User: The target is a transposase IS200-like domain-containing protein.

Target sequence: MQPIQPLENEKYYHIYNRGINSDLLFKENSNYEYFLKLYDLHIEPMAETYAWCLMKNHFHFLIRIKDKEEIKTENVIQPSQSFSNLFNAYTKAFNKKYNRHGALFERPFKRKGIENENYFQNLIAYIHNNPVHHSICEHPLQYPWSSYISCISNKPTKLKRKEVMKLFGDIENFKYVHELKSNDVSIDTFF

Starting minibinder: MSEDERLEEKLAAILRRARESGEISPEDLALLQELFDAQQQARLPASFVEDAARRAGVSREELRRIYALAAREATTEEQRSVIFLQMIYAGFSD

Predicted complex (target, then binder):
């Protein structure tokens, strides 16, 4: 197998990972909040975020790595290191809080390059519907730890909400597609 | 041949067997999941599955049916999720 390919500037990625041995990554609301704070610190300087979801034992992000000229910190030379910094900082705090030791995240994290706009739209809907597909709730609006609410709100956000809405055309089609995809709970239904 | 070419041939063989038999053995399904994971981890080329399908002489529609078969034979939610993501990435989402 090839060495793990680096994350490249200006490219779009589906980033996701899960807890080692399917262990919980988030045990309480403050864990989600802290992870998002670390994401804002380590990832937002080097990436534009289009969608995200934090599940108890795994997470999904859809991002674009910024152009080198768009990056506001001179210390972000290898974008994948920003993710390692996030994961290491979170693991240290989590282990300390719960008197735990050892790795928390599976390695290496998944980083699929996305080059087709049609798959981008479907992937946004998949990410937001992850809690529905895992039987946590019946609609993406009911789950607080995803970007769905940020997409349909007018409150300030770092999310690329305008670009997301352009992909779906408008907010009503955005909602329609998400509801359509929430009803497709099996692979046989999709194909 | 290179290691990537060896793995590509292994995947091509899985695709040919699945097309011919209409079934995927547990051993083939496990290897399929491993190769999909490796591609999703960027440890295999982005074109890896497409290259294997070409090597196998498997059409896009045949590949869609093989993915559907693999998803039905999956025994864990992890397997189903990995295969479902591959279907999204391949544009088999409707």
């Amino acid at each position: 197998m090839q060495p793990i390919q680096p994350l490249e500037n200006e490219k779009y990625y589906h980033i996701y990972n899960r807890g080692i041995n399917s262990d919980l990554l988030f045990k309480e609301n403050s864990n989600y909040e802290y992870f998002l704070k670390l994401y804002d610190l380590h990832i937002e300087p080097m990436a534009e975020t289009y969608a995200w979801c934090l599940m108890k034992n795994h997470f999904h992000f859809l991002i674009r790595i910024k152009d080198k000229e768009e990056i506001k910190t001179e210390n972000v030379i290898q974008p994948s290191q920003s993710f390692s910094n996030l994961f290491n900082a979170y693991t240290k705090a989590f282990n300390k809080k719960y008197n735990r030791h050892g790795a928390l995240f599976e390695r290496p994290f998944k980083r699929k390059g996305i080059e087709n706009e049609n798959y981008f739209q479907n992937l946004i809907a998949y990410i937001h519907n992850n809690p529905v597909h895992h039987s946590i709730c019946e609609h993406p609006l009911q789950y607080p730890w995803s970007s769905y609410i940020s997409c349909i709100s007018n409150k300030p956000t770092k999310l690329k909400r305008k670009e997301v809405m352009k992909l779906f055309g408008d907010i009503e089609n955005f909602k329609y597609v998400h509801e359509l995809k929430s009803n497709d709970v099996s692979i046989d239904t999709f194909f | 041949m290179s290691e990537d070419e060896r793995l590509e041939e292994k995947l091509a063989a899985i695709l040919r067997r699945a097309r011919e038999s209409g079934e995927i053995s547990p051993e083939d399904l496990a290897l399929l999941q491993e190769l999909f994971d490796a591609q999703q981890q960027a440890r295999l080329p982005a074109s890896f599955v497409e290259d294997a399908a070409r090597r196998a002489g498997v059409s896009r529609e045949e590949l869609r049916r093989i993915y559907a078969l693999a998803a039905r034979e999956a025994t864990t939610e992890e397997q189903r999720s990995v295969i479902f993501l591959q279907m999204i990435y391949a544009g088999f989402s409707d």

All structures here are modeled, and every effect on binding is predicted rather than measured.

What does the binder substitution D94R do?

Model: D94 ends the binder's tail and has no steady contact with the target. D94R is predicted to be deleterious, so the starting sequence remains the working design. The variant cannot be placed reliably on the target, leaving no contacts to explain why.

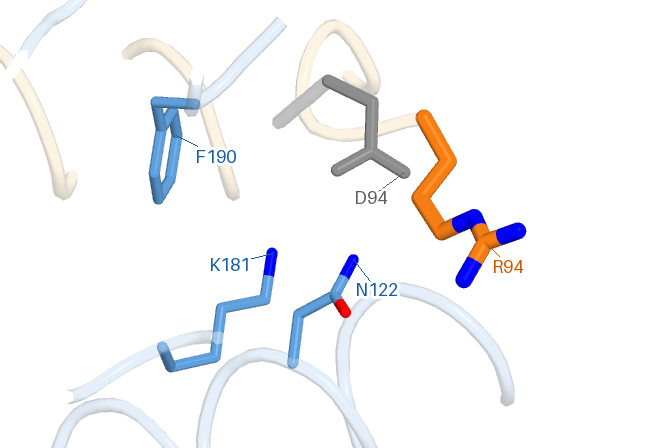
D94R near target N122, K181 and F190, with the old side chain gray, the new one orange and target residues blue. Each close-up shows one of several predicted models, with close polar atoms joined by dashes; the discussion ignores those that don't recur across predictions.

User: What about S81E, in helix 5?

Model: S81 also lacks a steady partner. S81E outperforms in silico and joins the working design. The glutamate forms a salt bridge with target R18 and a hydrogen bond to target Y126, probably because it reaches groups too distant for serine and complements the arginine's charge.

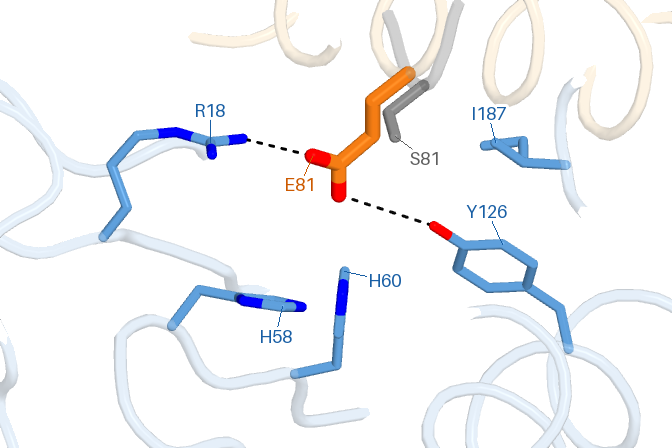
S81E with target R18, H58, H60 and Y126.

User: How does D4T/A42H/E81T fare?

Model: D4 in helix 1 hydrogen-bonds to target Q2. Loop residue A42 pairs its backbone with target Q5 and rests on target R111, while E81 engages target R18 and Y126. The combination is computed to be strongly unfavorable and is dropped. No dependable complex emerges. Losing the salt bridge may contribute, but the three effects cannot be separated.

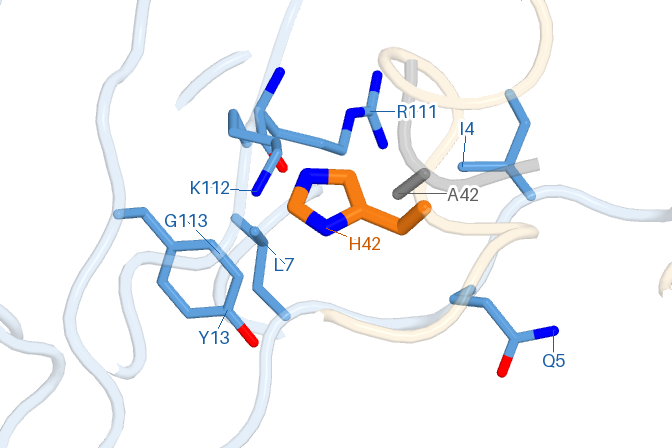
A42H overlaid on the earlier pose, near target Q5 and R111.

User: And Q41T/A46K/E77L?

Model: Q41 in helix 2 lies against target P108 and K110, loop residue A46 grazes target K112 and E115, and E77 in helix 5 has no regular partner. This variant underperforms badly in silico and is set aside. Its placement is uncertain, and no single substitution can be blamed.

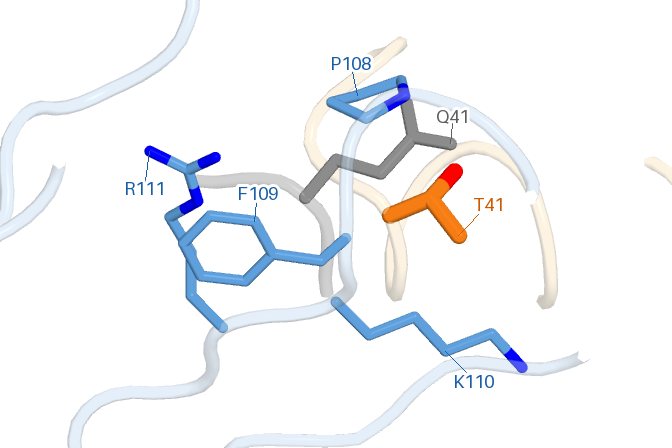
Q41T beside target P108 and K110.

User: What happens with E81A?

Model: E81 bonds to target R18 and Y126. Alanine is predicted to be deleterious, so glutamate stays. The model settles on no clear arrangement, plausibly because a methyl group can supply neither polar interaction.

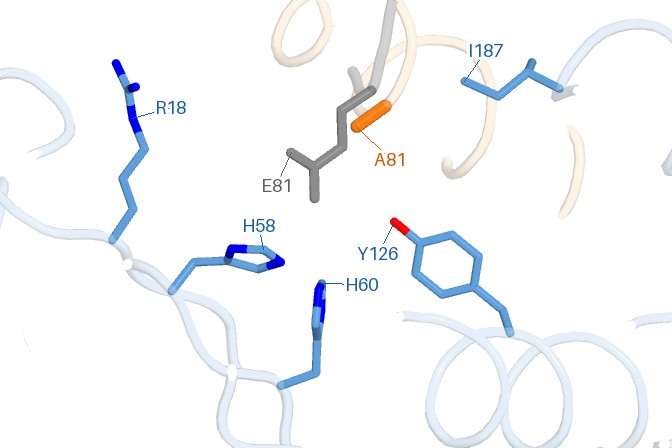
E81A with target R18, H60 and Y126.

User: What does L85N do?

Model: L85 in helix 5 nestles against target H14, Y16 and Y126. Asparagine is computed to be highly unfavorable and is not kept. No reliable pose results. A shorter, polar amide is probably a poor match for these aromatic rings, since burying it costs hydrogen bonds to water.

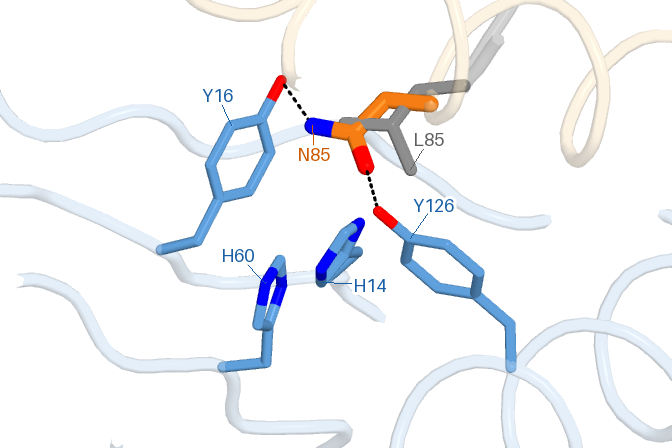
L85N among target H14, Y16 and Y126.

User: And Y89R, one turn along?

Model: Y89 hydrogen-bonds to target H14 and leans on target K112 and I114. Y89R underperforms by a wide margin in silico, so tyrosine remains. The binding geometry is unresolved, but arginine removes the ring and might bring a repelling positive charge near target K112.

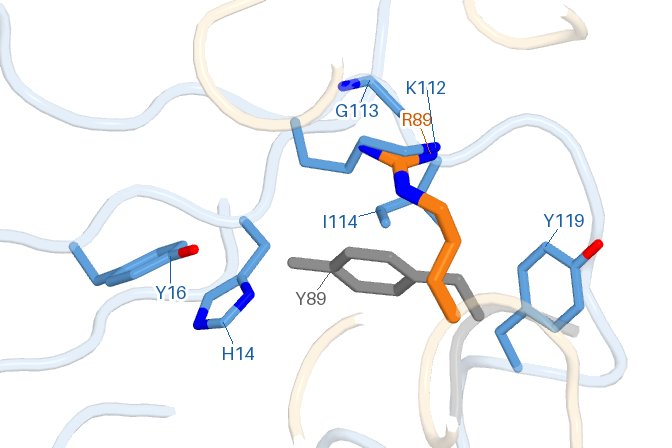
Y89R overlaid on the earlier pose, near target H14, K112 and I114.

User: How about Y67L, in helix 4?

Model: Y67 makes no sustained contact with the target. Leucine is predicted to be strongly beneficial, and the working design becomes Y67L/S81E. L67 makes no such contact either, so the interface does not explain the gain. Better packing among the binder's own helices is one possibility.

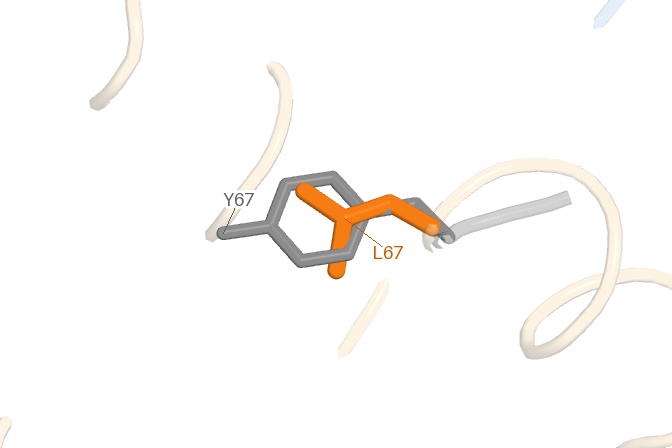
Y67L, with no target residue close enough to draw.

User: What is the effect of E81P?

Model: E81 now hydrogen-bonds to target H60 as well as target Y126, and retains its salt bridge with target R18. Proline is computed to be very unfavorable and is discarded. No trustworthy complex is modeled. Proline removes the carboxylate and lacks a backbone amide hydrogen, so it probably also distorts helix 5.

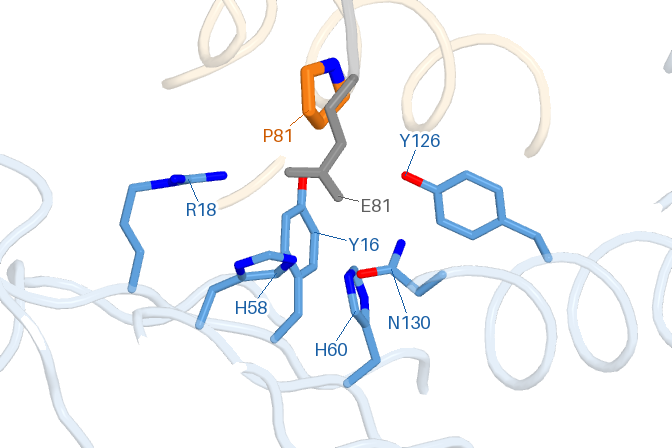
E81P overlaid on the earlier pose, near target R18, H60 and Y126.

User: And D4F?

Model: In the working design, D4 only brushes target Q2. D4F is predicted to be neutral, and aspartate stays. The ring rests on target Q2, and contacts elsewhere are traded: binder R43 gains a hydrogen bond to that residue's backbone, while binder M87 loses target I187. This position seems to contribute little.

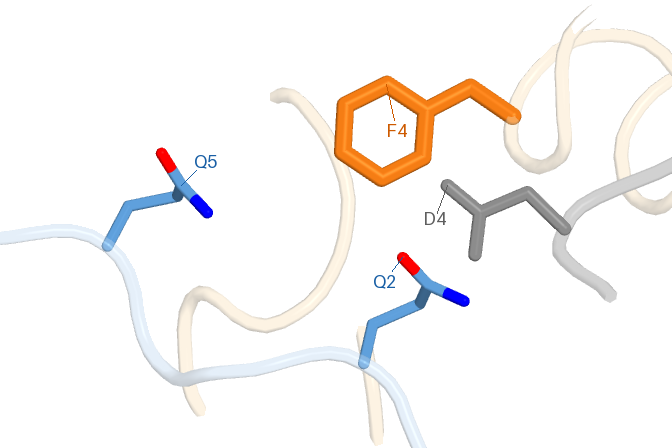
D4F beside target Q2 and Q5.

User: What about L85I?

Model: L85 currently touches target H14 and Y126. Isoleucine underperforms in silico and is not adopted. It meets target Y16 instead, and the binder shifts. Binder F92 picks up target Y119, N122 and L123, but binder E81 loses its bond to target Y126, and binder F84 and M87 leave target F191. Branching next to the backbone may fit poorly here, despite similar hydrophobicity.

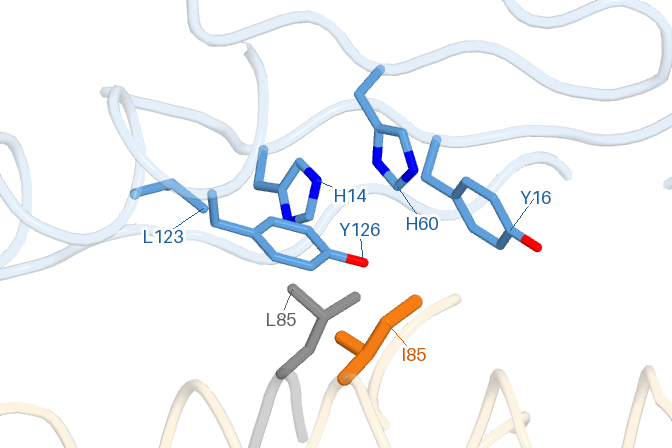
L85I among target H14, Y16 and Y126.

User: How does Q39E/A71Y/D94R compare?

Model: Q39 in helix 2 skims target K112, A71 in helix 4 sits against target I187, and D94 now lightly touches target K181 and F191. Together the substitutions are computed to be favorable, and all enter the working design.

E39 forms a salt bridge with target K112, and Y71 keeps the contact with target I187. R94 lies against target T189 and F191 and hydrogen-bonds to the former's backbone, although it approaches the like charge of target K181. Because D94R alone is predicted to be deleterious in the starting design, its partners may supply the gain, or its effect may depend on context.

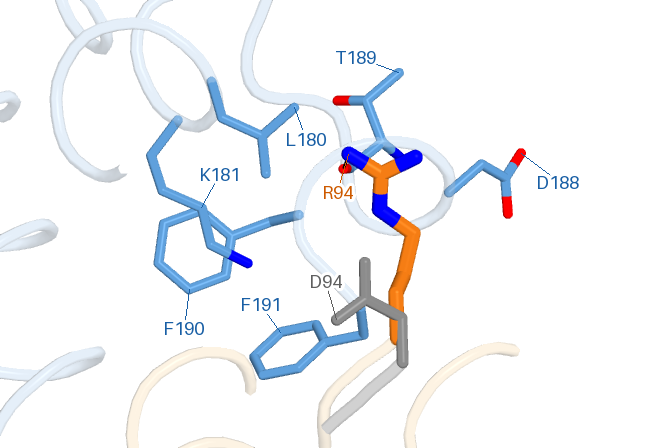
D94R near target K181, T189 and F191.

User: What does Q41M do?

Model: Q41 contacts target P108 and K110 and hydrogen-bonds to the proline's backbone. Methionine is predicted to be severely deleterious, so glutamine is retained. The binder moves: its M41 makes a backbone hydrogen bond to target K112, while its E3 and L7 lose target M1. The glutamine amide probably helps position helix 2 through a bond that methionine's side chain cannot donate.

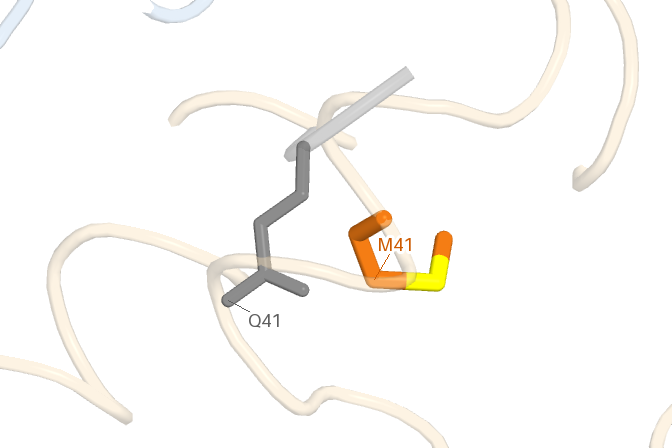
Q41M, with the old binder overlaid on the new pose and no target residue close enough to draw.

User: And L85T?

Model: L85 sits against target H14, Y16 and Y126. Threonine greatly underperforms in silico, and leucine stays. T85 has no steady partner, and in the shifted complex binder D37 no longer rests on target K110. Small, polar and branched, threonine likely cannot fill the space between the rings.

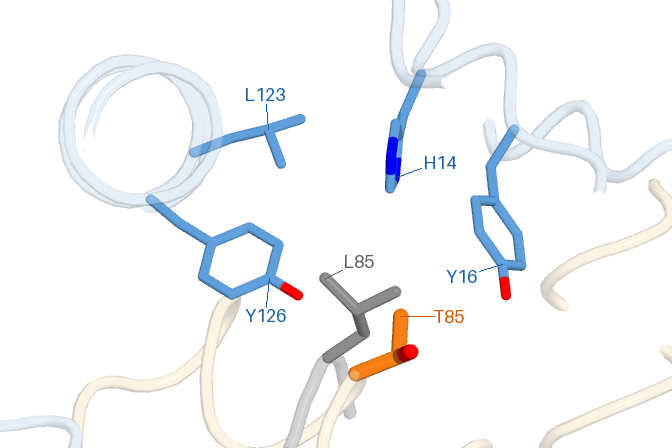
L85T with target H14, Y16 and Y126.

User: What happens with E39Q/A46V/Y89F?

Model: All three positions meet target K112: E39 by a salt bridge, A46 by a backbone hydrogen bond and Y89 by packing. Y89 also touches target Y119 and hydrogen-bonds to target H14. The variant is computed to be strongly unfavorable and is dropped. It has no credible placement. Losing the charge, losing the hydroxyl or crowding the loop could each matter, but none is isolated.

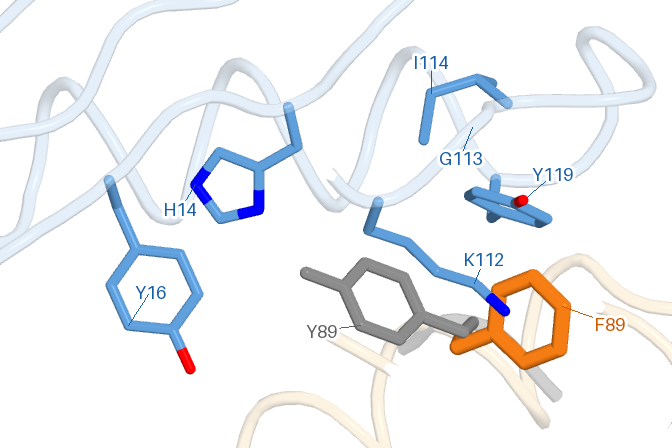
Y89F overlaid on the earlier pose, near target H14, K112 and Y119.

User: How about I88L?

Model: I88 in helix 5 fits among target Y119, L123, Y126, F190 and F191. Leucine is predicted to be neutral, leaving the working design unchanged. It touches the same residues, suggesting that this hydrophobic patch accepts either shape.

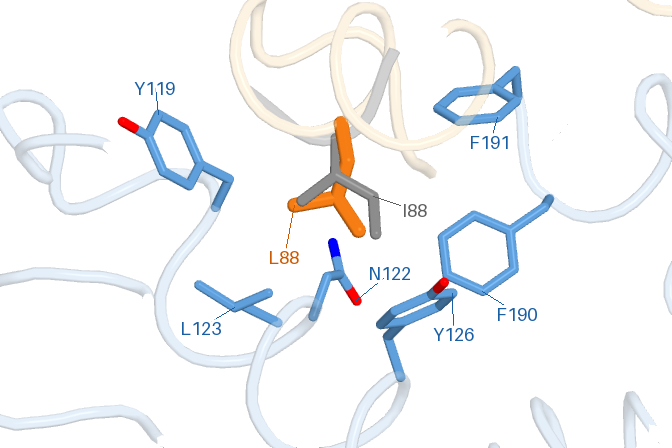
I88L among target Y119, L123, Y126, F190 and F191.

User: Which design comes out best, and what does this target want?

Model: The best is Q39E/Y67L/A71Y/S81E/D94R, which far outperforms the start in silico and has a confidently modeled interface.

Its sequence: MSEDERLEEKLAAILRRARESGEISPEDLALLQELFDAEQQARLPASFVEDAARRAGVSREELRRILALAYREATTEEQREVIFLQMIYAGFSR

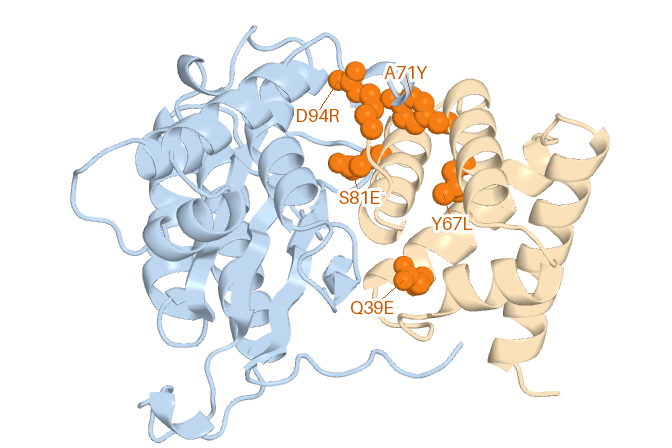
The final complex, with the target pale blue, the binder pale orange and side chains that differ from the start as orange spheres.

The predictions favor a hydrophobic face on binder helix 5, where F84, L85, M87 and I88 cover a surface that includes target Y16, Y126, I187, F190 and F191. Binder position 85 prefers leucine, while 88 accepts leucine or isoleucine.

Around that face, they favor specific polar groups on the binder: glutamate at 81 for target R18, H60 and Y126, tyrosine at 89 for target H14, and glutamine at 41 for the backbone of target P108. Binder D37 and E39 complement target K110 and K112, though neither is tested alone. Away from the interface, leucine is favored over tyrosine at 67.

The predictions argue against alanine or proline at binder position 81, polar or beta-branched residues at 85, arginine at 89 and methionine at 41.